The starting design is a 94-residue minibinder that lays two helices against a largely helical surface of its target, a stress-response A/B barrel domain-containing protein. All structures and binding effects described here are computed predictions, not experimental findings.

Target sequence: MIRHIVFFTVPEENRDAVRKGLSGLTAIPHALKLEIGENVKKDQWGNSVDFIVYGEFENEAALAAYKADPAYDLSTRTVKPLRETRVAADFNSDTAVKAPIR

Starting design: GRALSSRELARVVRAAVARRKAEDPDHDETRSIFGNFIRALVEAGDLDLARELLRDLRAYGRENAPPKYQRPYRQDYRELRALYRAAVERARRQ

Structure prediction before any mutation:
């Protein structure tokens, strides 16, 4: 299973538009879970993240199909000129170190 | 979610690349789509289709990349080809 995580920083004047642009991602099939989050806690060390895209995909194929969807293209074209930074990571949860099951 | 077969994935990706080419493509996104797709094919062991899509990536970069993106497309091709070749070698040893 692939965990797809994207962090955005966004100028205050653009936050409403970015929120709308990212919310369109939730219409795309292919994810087992897809969430658009807003950061609930400021980093005490000065890092600031405004929005988080969190996705769970069965495999690389599902992630590729998600990124190929027309709604993904629309969202990224809308958001890219409005955001400051985008940092993304994908990891395979099958090989991740995990806490024991309760 | 539903898993796509390699043929379904190829159809989806080729349609997306063609659409983006017609609509003033975002080359960062186009490169990402190729990369995710080729990696998925290699992971699934669909090495013939992976080789086909590597040729598609190379041809696309040569024909459509603006100057800013020519080196990035070549670098993507080299990295993905290396991944593909390693998988071919592993399969040959088995």
């Amino acid at each position: 299973m692939i965990r797809h995580i994207v962090f955005f920083t966004v100028p205050e004047e653009n936050r409403d538009a970015v929120r709308k642009g990212l919310s369109g991602l939730t219409a795309i099939p292919h994810a087992l879970k897809l969430e658009i989050g807003e950061n609930v806690k400021k980093d005490q060390w000065g890092n600031s993240v405004d929005f988080i895209v969190y996705g769970e995909f069965e495999n690389e194929a599902a992630l590729a199909a998600y990124k190929a969807d027309p709604a993904y293209d629309l969202s990224t074209r809308t958001v890219k000129p409005l955001r400051e930074t985008r940092v993304a990571a994908d990891f395979n949860s099958d090989t991740a170190v995990k806490a024991p099951i309760r | 979610g539903r898993a796509l077969s390699s043929r379904e994935l190829a159809r989806v990706v080729r349609a997306a690349v063609a659409r983006r080419k017609a609509e003033d493509p975002d080359h960062d996104e186009t490169r990402s789509i190729f990369g995710n797709f080729i990696r998925a094919l290699v992971e699934a062991g669909d090495l013939d289709l992976a080789r086909e899509l590597l040729r598609d990536l190379r041809a696309y970069g040569r024909e459509n990349a603006p100057p800013k993106y020519q080196r990035p497309y070549r670098q993507d091709y080299r990295e993905l080809r290396a991944l593909y070749r390693a998988a071919v070698e592993r399969a040959r040893r088995q």

On binder helix 1, Leu9 and Ala16 cover a patch of target alanines, while Arg19 and Arg20 pair with target Asp73. In the following loop, Asp26 pairs with target Lys80. Helix 2 runs along the target from Thr76 to Glu60.

## Step 1: binder position 20

With lysine in place of Arg20, the variant probably binds far more weakly than the starting design, the first reference. Arginine pairs with target Asp73 and hydrogen-bonds to the Lys67 backbone; the variant cannot be placed reliably. Lysine keeps the charge but may be unable to bridge both partners.

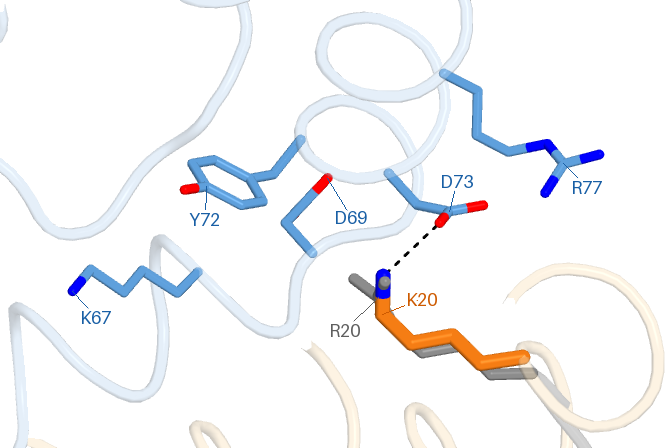
Lysine (orange) in place of Arg20 (gray), with target residues including Lys67 and Asp73 (blue). The close-ups each come from a single predicted structure, whose polar contacts are dashed; the text goes by what most predictions agree on, which may be fewer bonds.

## Step 2: binder position 40

With leucine in place of Ala40, predicted binding is impaired. Alanine sits against target Glu60 and Ala61, and the variant's pose is uncertain, suggesting too little room for leucine.

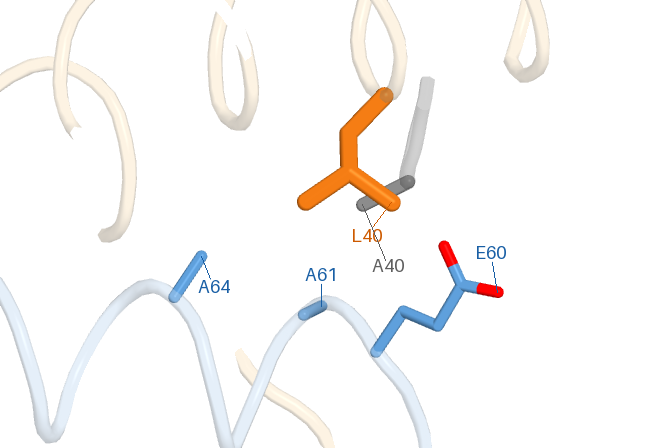
Leucine in place of Ala40, with target Glu60, Ala61 and Ala64.

## Step 3: binder position 23

In this model, threonine in place of Glu23 appears to improve binding. Glutamate lies near the similarly charged target Asp73, whereas neutral threonine only grazes target Arg77. Relief of repulsion is the likely benefit. This variant becomes the reference.

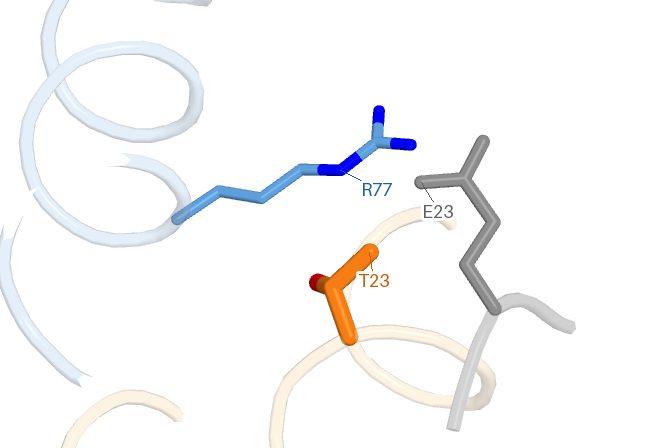
Threonine in place of Glu23, with target Arg77 and the old binder overlaid on the new pose.

## Step 4: binder positions 19 and 43

Built from the reference, the variant with lysine in place of Arg19 and tyrosine in place of Glu43 is predicted to bind far more weakly. Arg19 engages target Pro70, Asp73 and the Ala68 backbone, while binder Glu43 hardly reaches the target. No dependable pose emerges. Losing arginine is the likelier cause, though neither mutation is isolated.

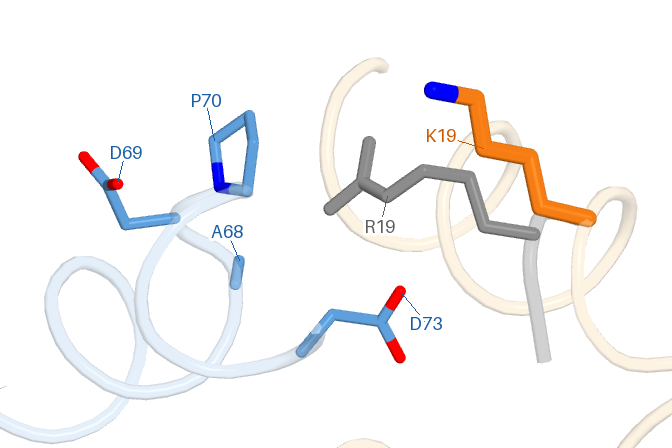
Lysine in place of Arg19, with target Ala68, Pro70 and Asp73.

## Step 5: binder positions 19 and 36

With glutamate in place of Arg19 and arginine in place of Asn36, binding is expected to be far weaker than in the reference. Asn36 hydrogen-bonds to target Glu60 and Lys67, and the variant finds no convincing pose. Glutamate could repel target Asp73, and arginine could crowd the asparagine's site.

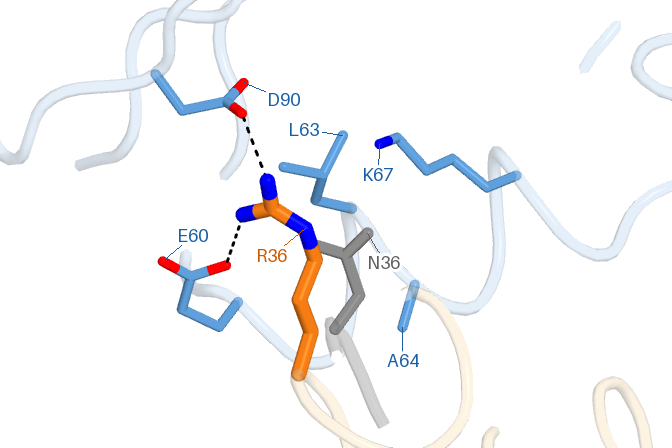
Arginine in place of Asn36, with target Glu60, Leu63, Ala64 and Lys67.

## Step 6: binder position 39

With histidine in place of Arg39, modelled binding is impaired. Both side chains rest against target Glu60, but the mostly neutral histidine presumably complements its charge less well.

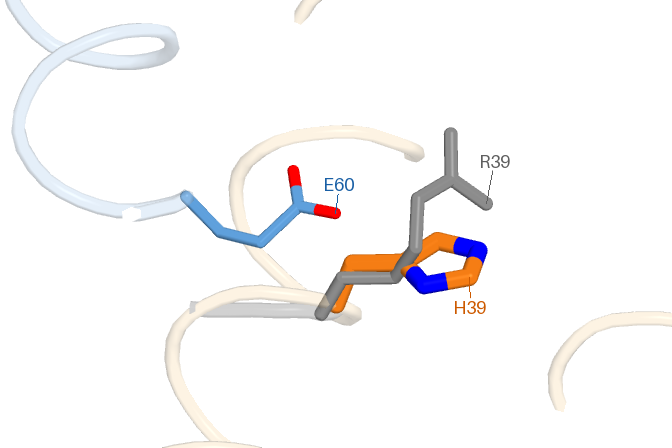
Histidine in place of Arg39, with target Glu60.

## Step 7: binder positions 33 and 40

In this model, leucine in place of Ile33 and glycine in place of Ala40 appear to improve binding greatly. Leucine keeps isoleucine's contacts with target Ala64, Lys67 and Ala68, while glycine only skims target Glu60 and Ala61. Better shape matching or a closer helix approach may contribute, but the effects cannot be separated. Both mutations enter the reference.

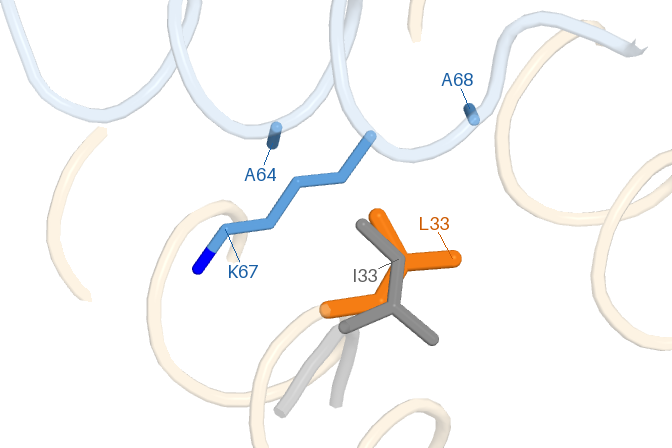
Leucine in place of Ile33, with target Ala64, Lys67 and Ala68.

## Step 8: binder position 33

The variant with glutamine in place of Leu33 is predicted to be much the weaker binder. Leucine covers target Ala64, Lys67 and Ala68; with glutamine, the pose is uncertain. A polar amide probably suits this largely nonpolar patch poorly.

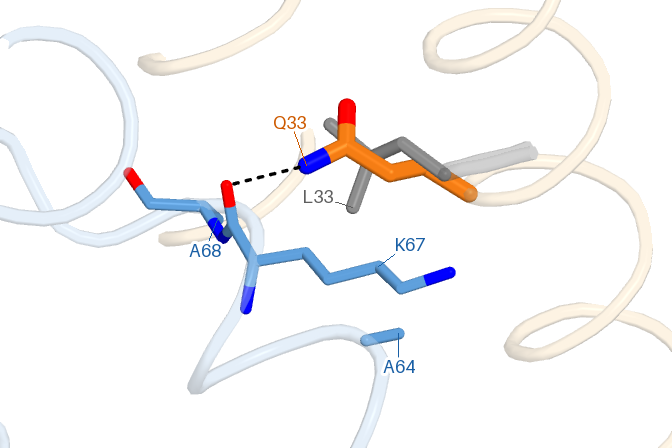
Glutamine in place of Leu33, with target Ala64, Lys67 and Ala68.

## Step 9: binder positions 20 and 23

Versus the reference, glutamine in place of Arg20 with aspartate in place of Thr23 is expected to weaken binding greatly. In the reference, Arg20 pairs with target Asp73, and Thr23 now hydrogen-bonds to target Arg77. The variant has no reliable placement. Removing positive charge and adding negative charge near Asp73 may both hurt.

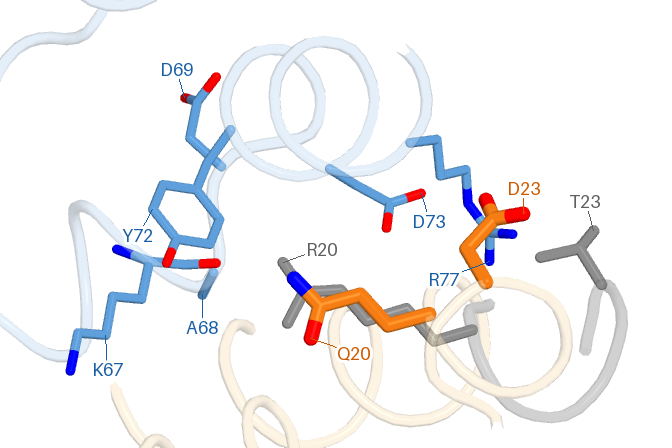
Glutamine in place of Arg20 and aspartate in place of Thr23, overlaid on the earlier pose, with target Lys67, Asp73 and Arg77.

## Step 10: binder position 29

With glycine in place of Glu29, computed binding is severely impaired. Glutamate lies against target Tyr72 and hydrogen-bonds to it, whereas glycine makes no lasting contact. Glycine may also loosen the start of helix 2.

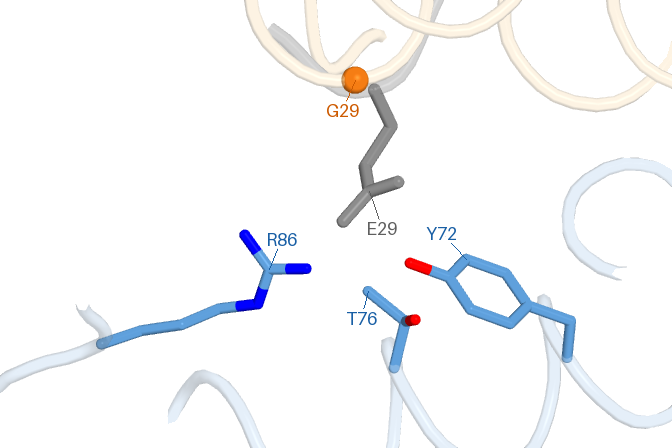
Glycine in place of Glu29, with target Tyr72, Thr76 and Arg86.

## Step 11: binder position 29

In this model, glutamine in place of Glu29 appears to weaken binding. Packing and hydrogen bonding with target Tyr72 persist, which suggests that the negative charge itself is useful.

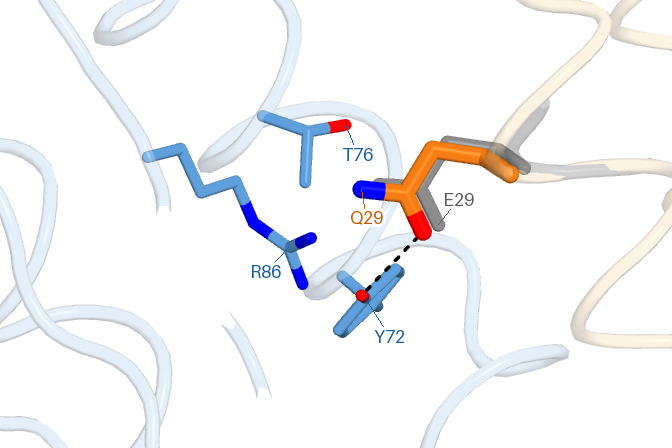
Glutamine in place of Glu29, with target Tyr72, Thr76 and Arg86.

## Step 12: binder position 4

The variant with asparagine in place of Leu4 is predicted to bind about as well as the reference, which is retained. This loop leucine only brushes target His30, and asparagine has no stable partner, so little seems to be lost.

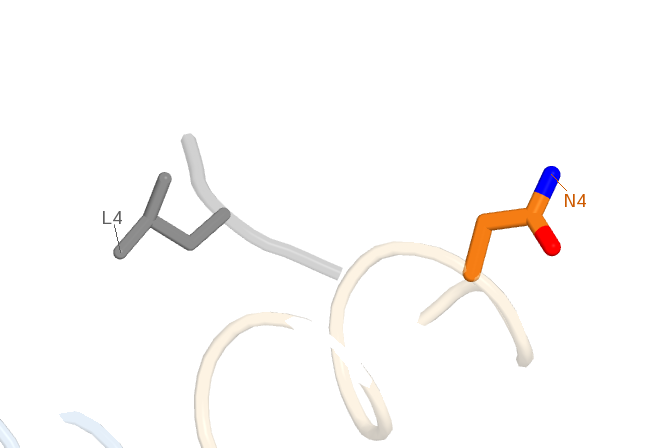
Asparagine in place of Leu4, with the old binder overlaid on the new pose.

## Step 13: binder position 13

With phenylalanine in place of Val13, binding is expected to be far weaker than in the reference. Valine just reaches target Ala68; phenylalanine makes no consistent contact, and binder Leu33 loses its packing against target Ala64. The bulky ring may disturb how the helices sit.

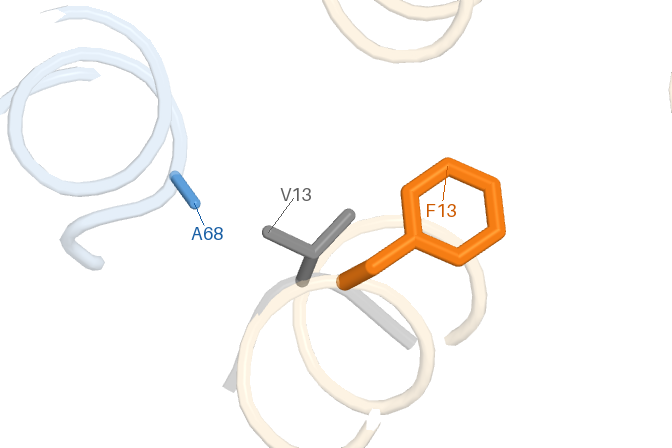
Phenylalanine in place of Val13, with target Ala68.

## Step 14: binder positions 23 and 36

With aspartate in place of Thr23 and methionine in place of Asn36, predicted binding is impaired. Aspartate loses the hydrogen bonds to target Arg77. Methionine lies against target Leu63, Ala64 and Lys67 but gives up the hydrogen bonds to Glu60 and Lys67. Either loss could be responsible.

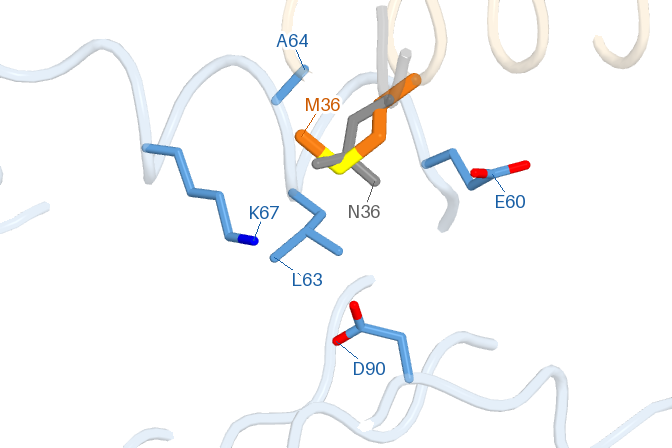
Methionine in place of Asn36, with target Glu60, Leu63, Ala64 and Lys67.

## Step 15: binder position 29

In this model, aspartate in place of Glu29 appears to leave binding about the same. Contacts with target Tyr72 give way to a salt bridge with target Lys80, which plausibly compensates. The reference keeps glutamate.

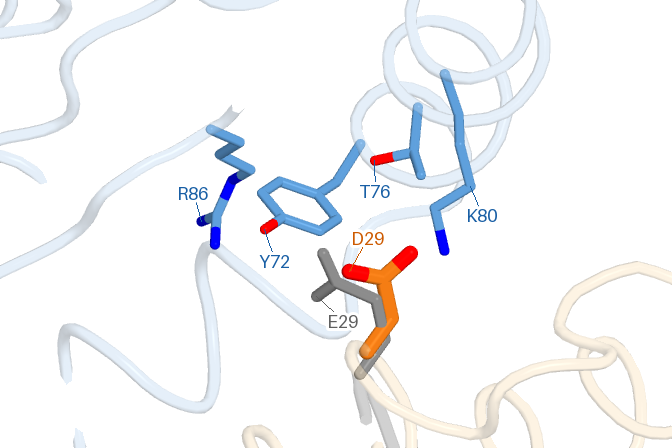
Aspartate in place of Glu29, with target Tyr72, Thr76, Lys80 and Arg86.

## Step 16: binder position 26

The variant with threonine in place of Asp26 is predicted to bind far more weakly. The salt bridge to target Lys80 disappears, and binder Glu29 loses its hold on target Tyr72. Aspartate may therefore anchor both the loop and the start of helix 2.

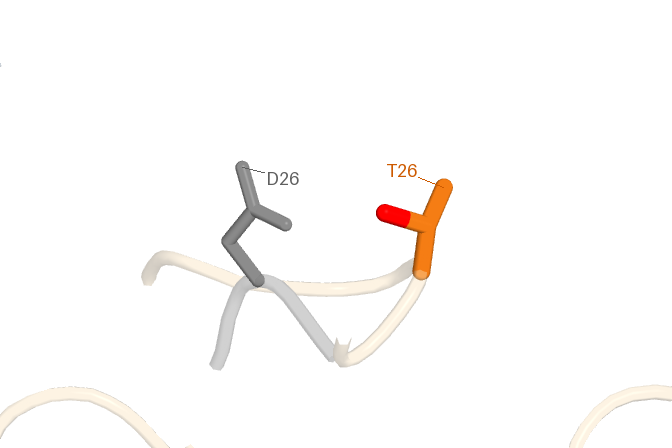
Threonine in place of Asp26, with the old binder overlaid on the new pose.

## Step 17: binder position 37

With alanine in place of Phe37, binding is expected to be stronger than in the reference. Phenylalanine presses against target Ala64, which alanine scarcely reaches. However, binder Leu4, Leu9 and Val12 gain packing against target Ala65, Ala64 and Ala68, respectively, so removing the ring may let helix 1 settle closer. The mutation is kept.

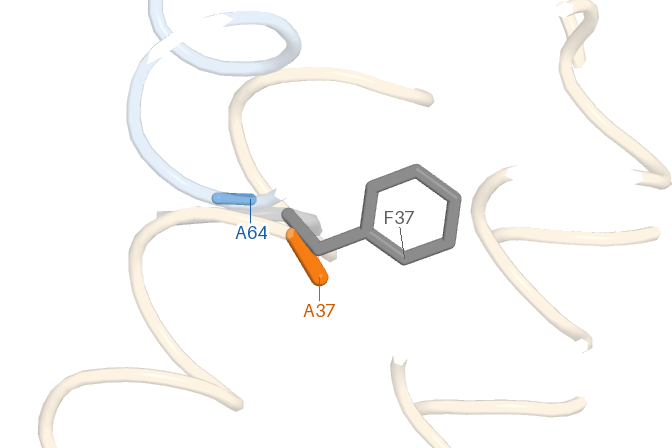
Alanine in place of Phe37, with target Ala64.

## The resulting design

The best design comes from step 17 and is predicted to bind far better than the start, with a confidently modelled interface. It carries threonine in place of Glu23, leucine in place of Ile33, alanine in place of Phe37 and glycine in place of Ala40.

Final design: GRALSSRELARVVRAAVARRKATDPDHDETRSLFGNAIRGLVEAGDLDLARELLRDLRAYGRENAPPKYQRPYRQDYRELRALYRAAVERARRQ

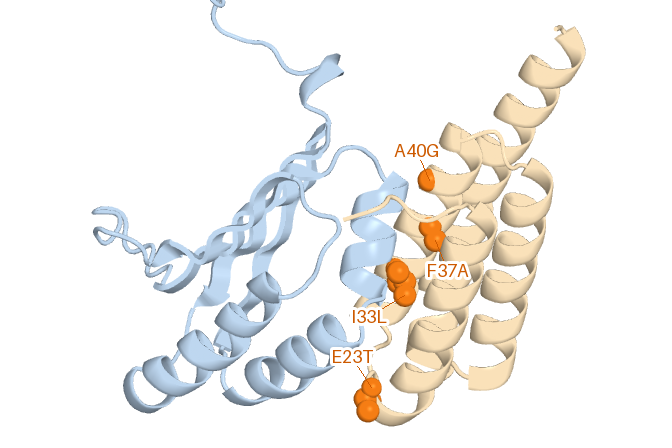
The final complex, with the target pale blue, the binder pale orange and side chains that differ from the start as orange spheres.

The predictions favor close nonpolar packing over the target's alanine patch, supplied by binder Leu9, Val12, Ala16 and Leu33, with small residues at positions 37 and 40. Around this patch, they favor Arg19 and Arg20 for target Asp73 and the nearby backbone, Asn36 for target Glu60 and Lys67, and Arg39 for target Glu60. Acidic side chains at binder positions 26 and 29 suit the region around target Lys80 and Tyr72.

On the binder, the predictions disfavor bulk at positions 13, 37 and 40, a polar amide at 33 and negative charge at 23. At position 20, positive charge alone appears insufficient, since lysine does not stand in for arginine.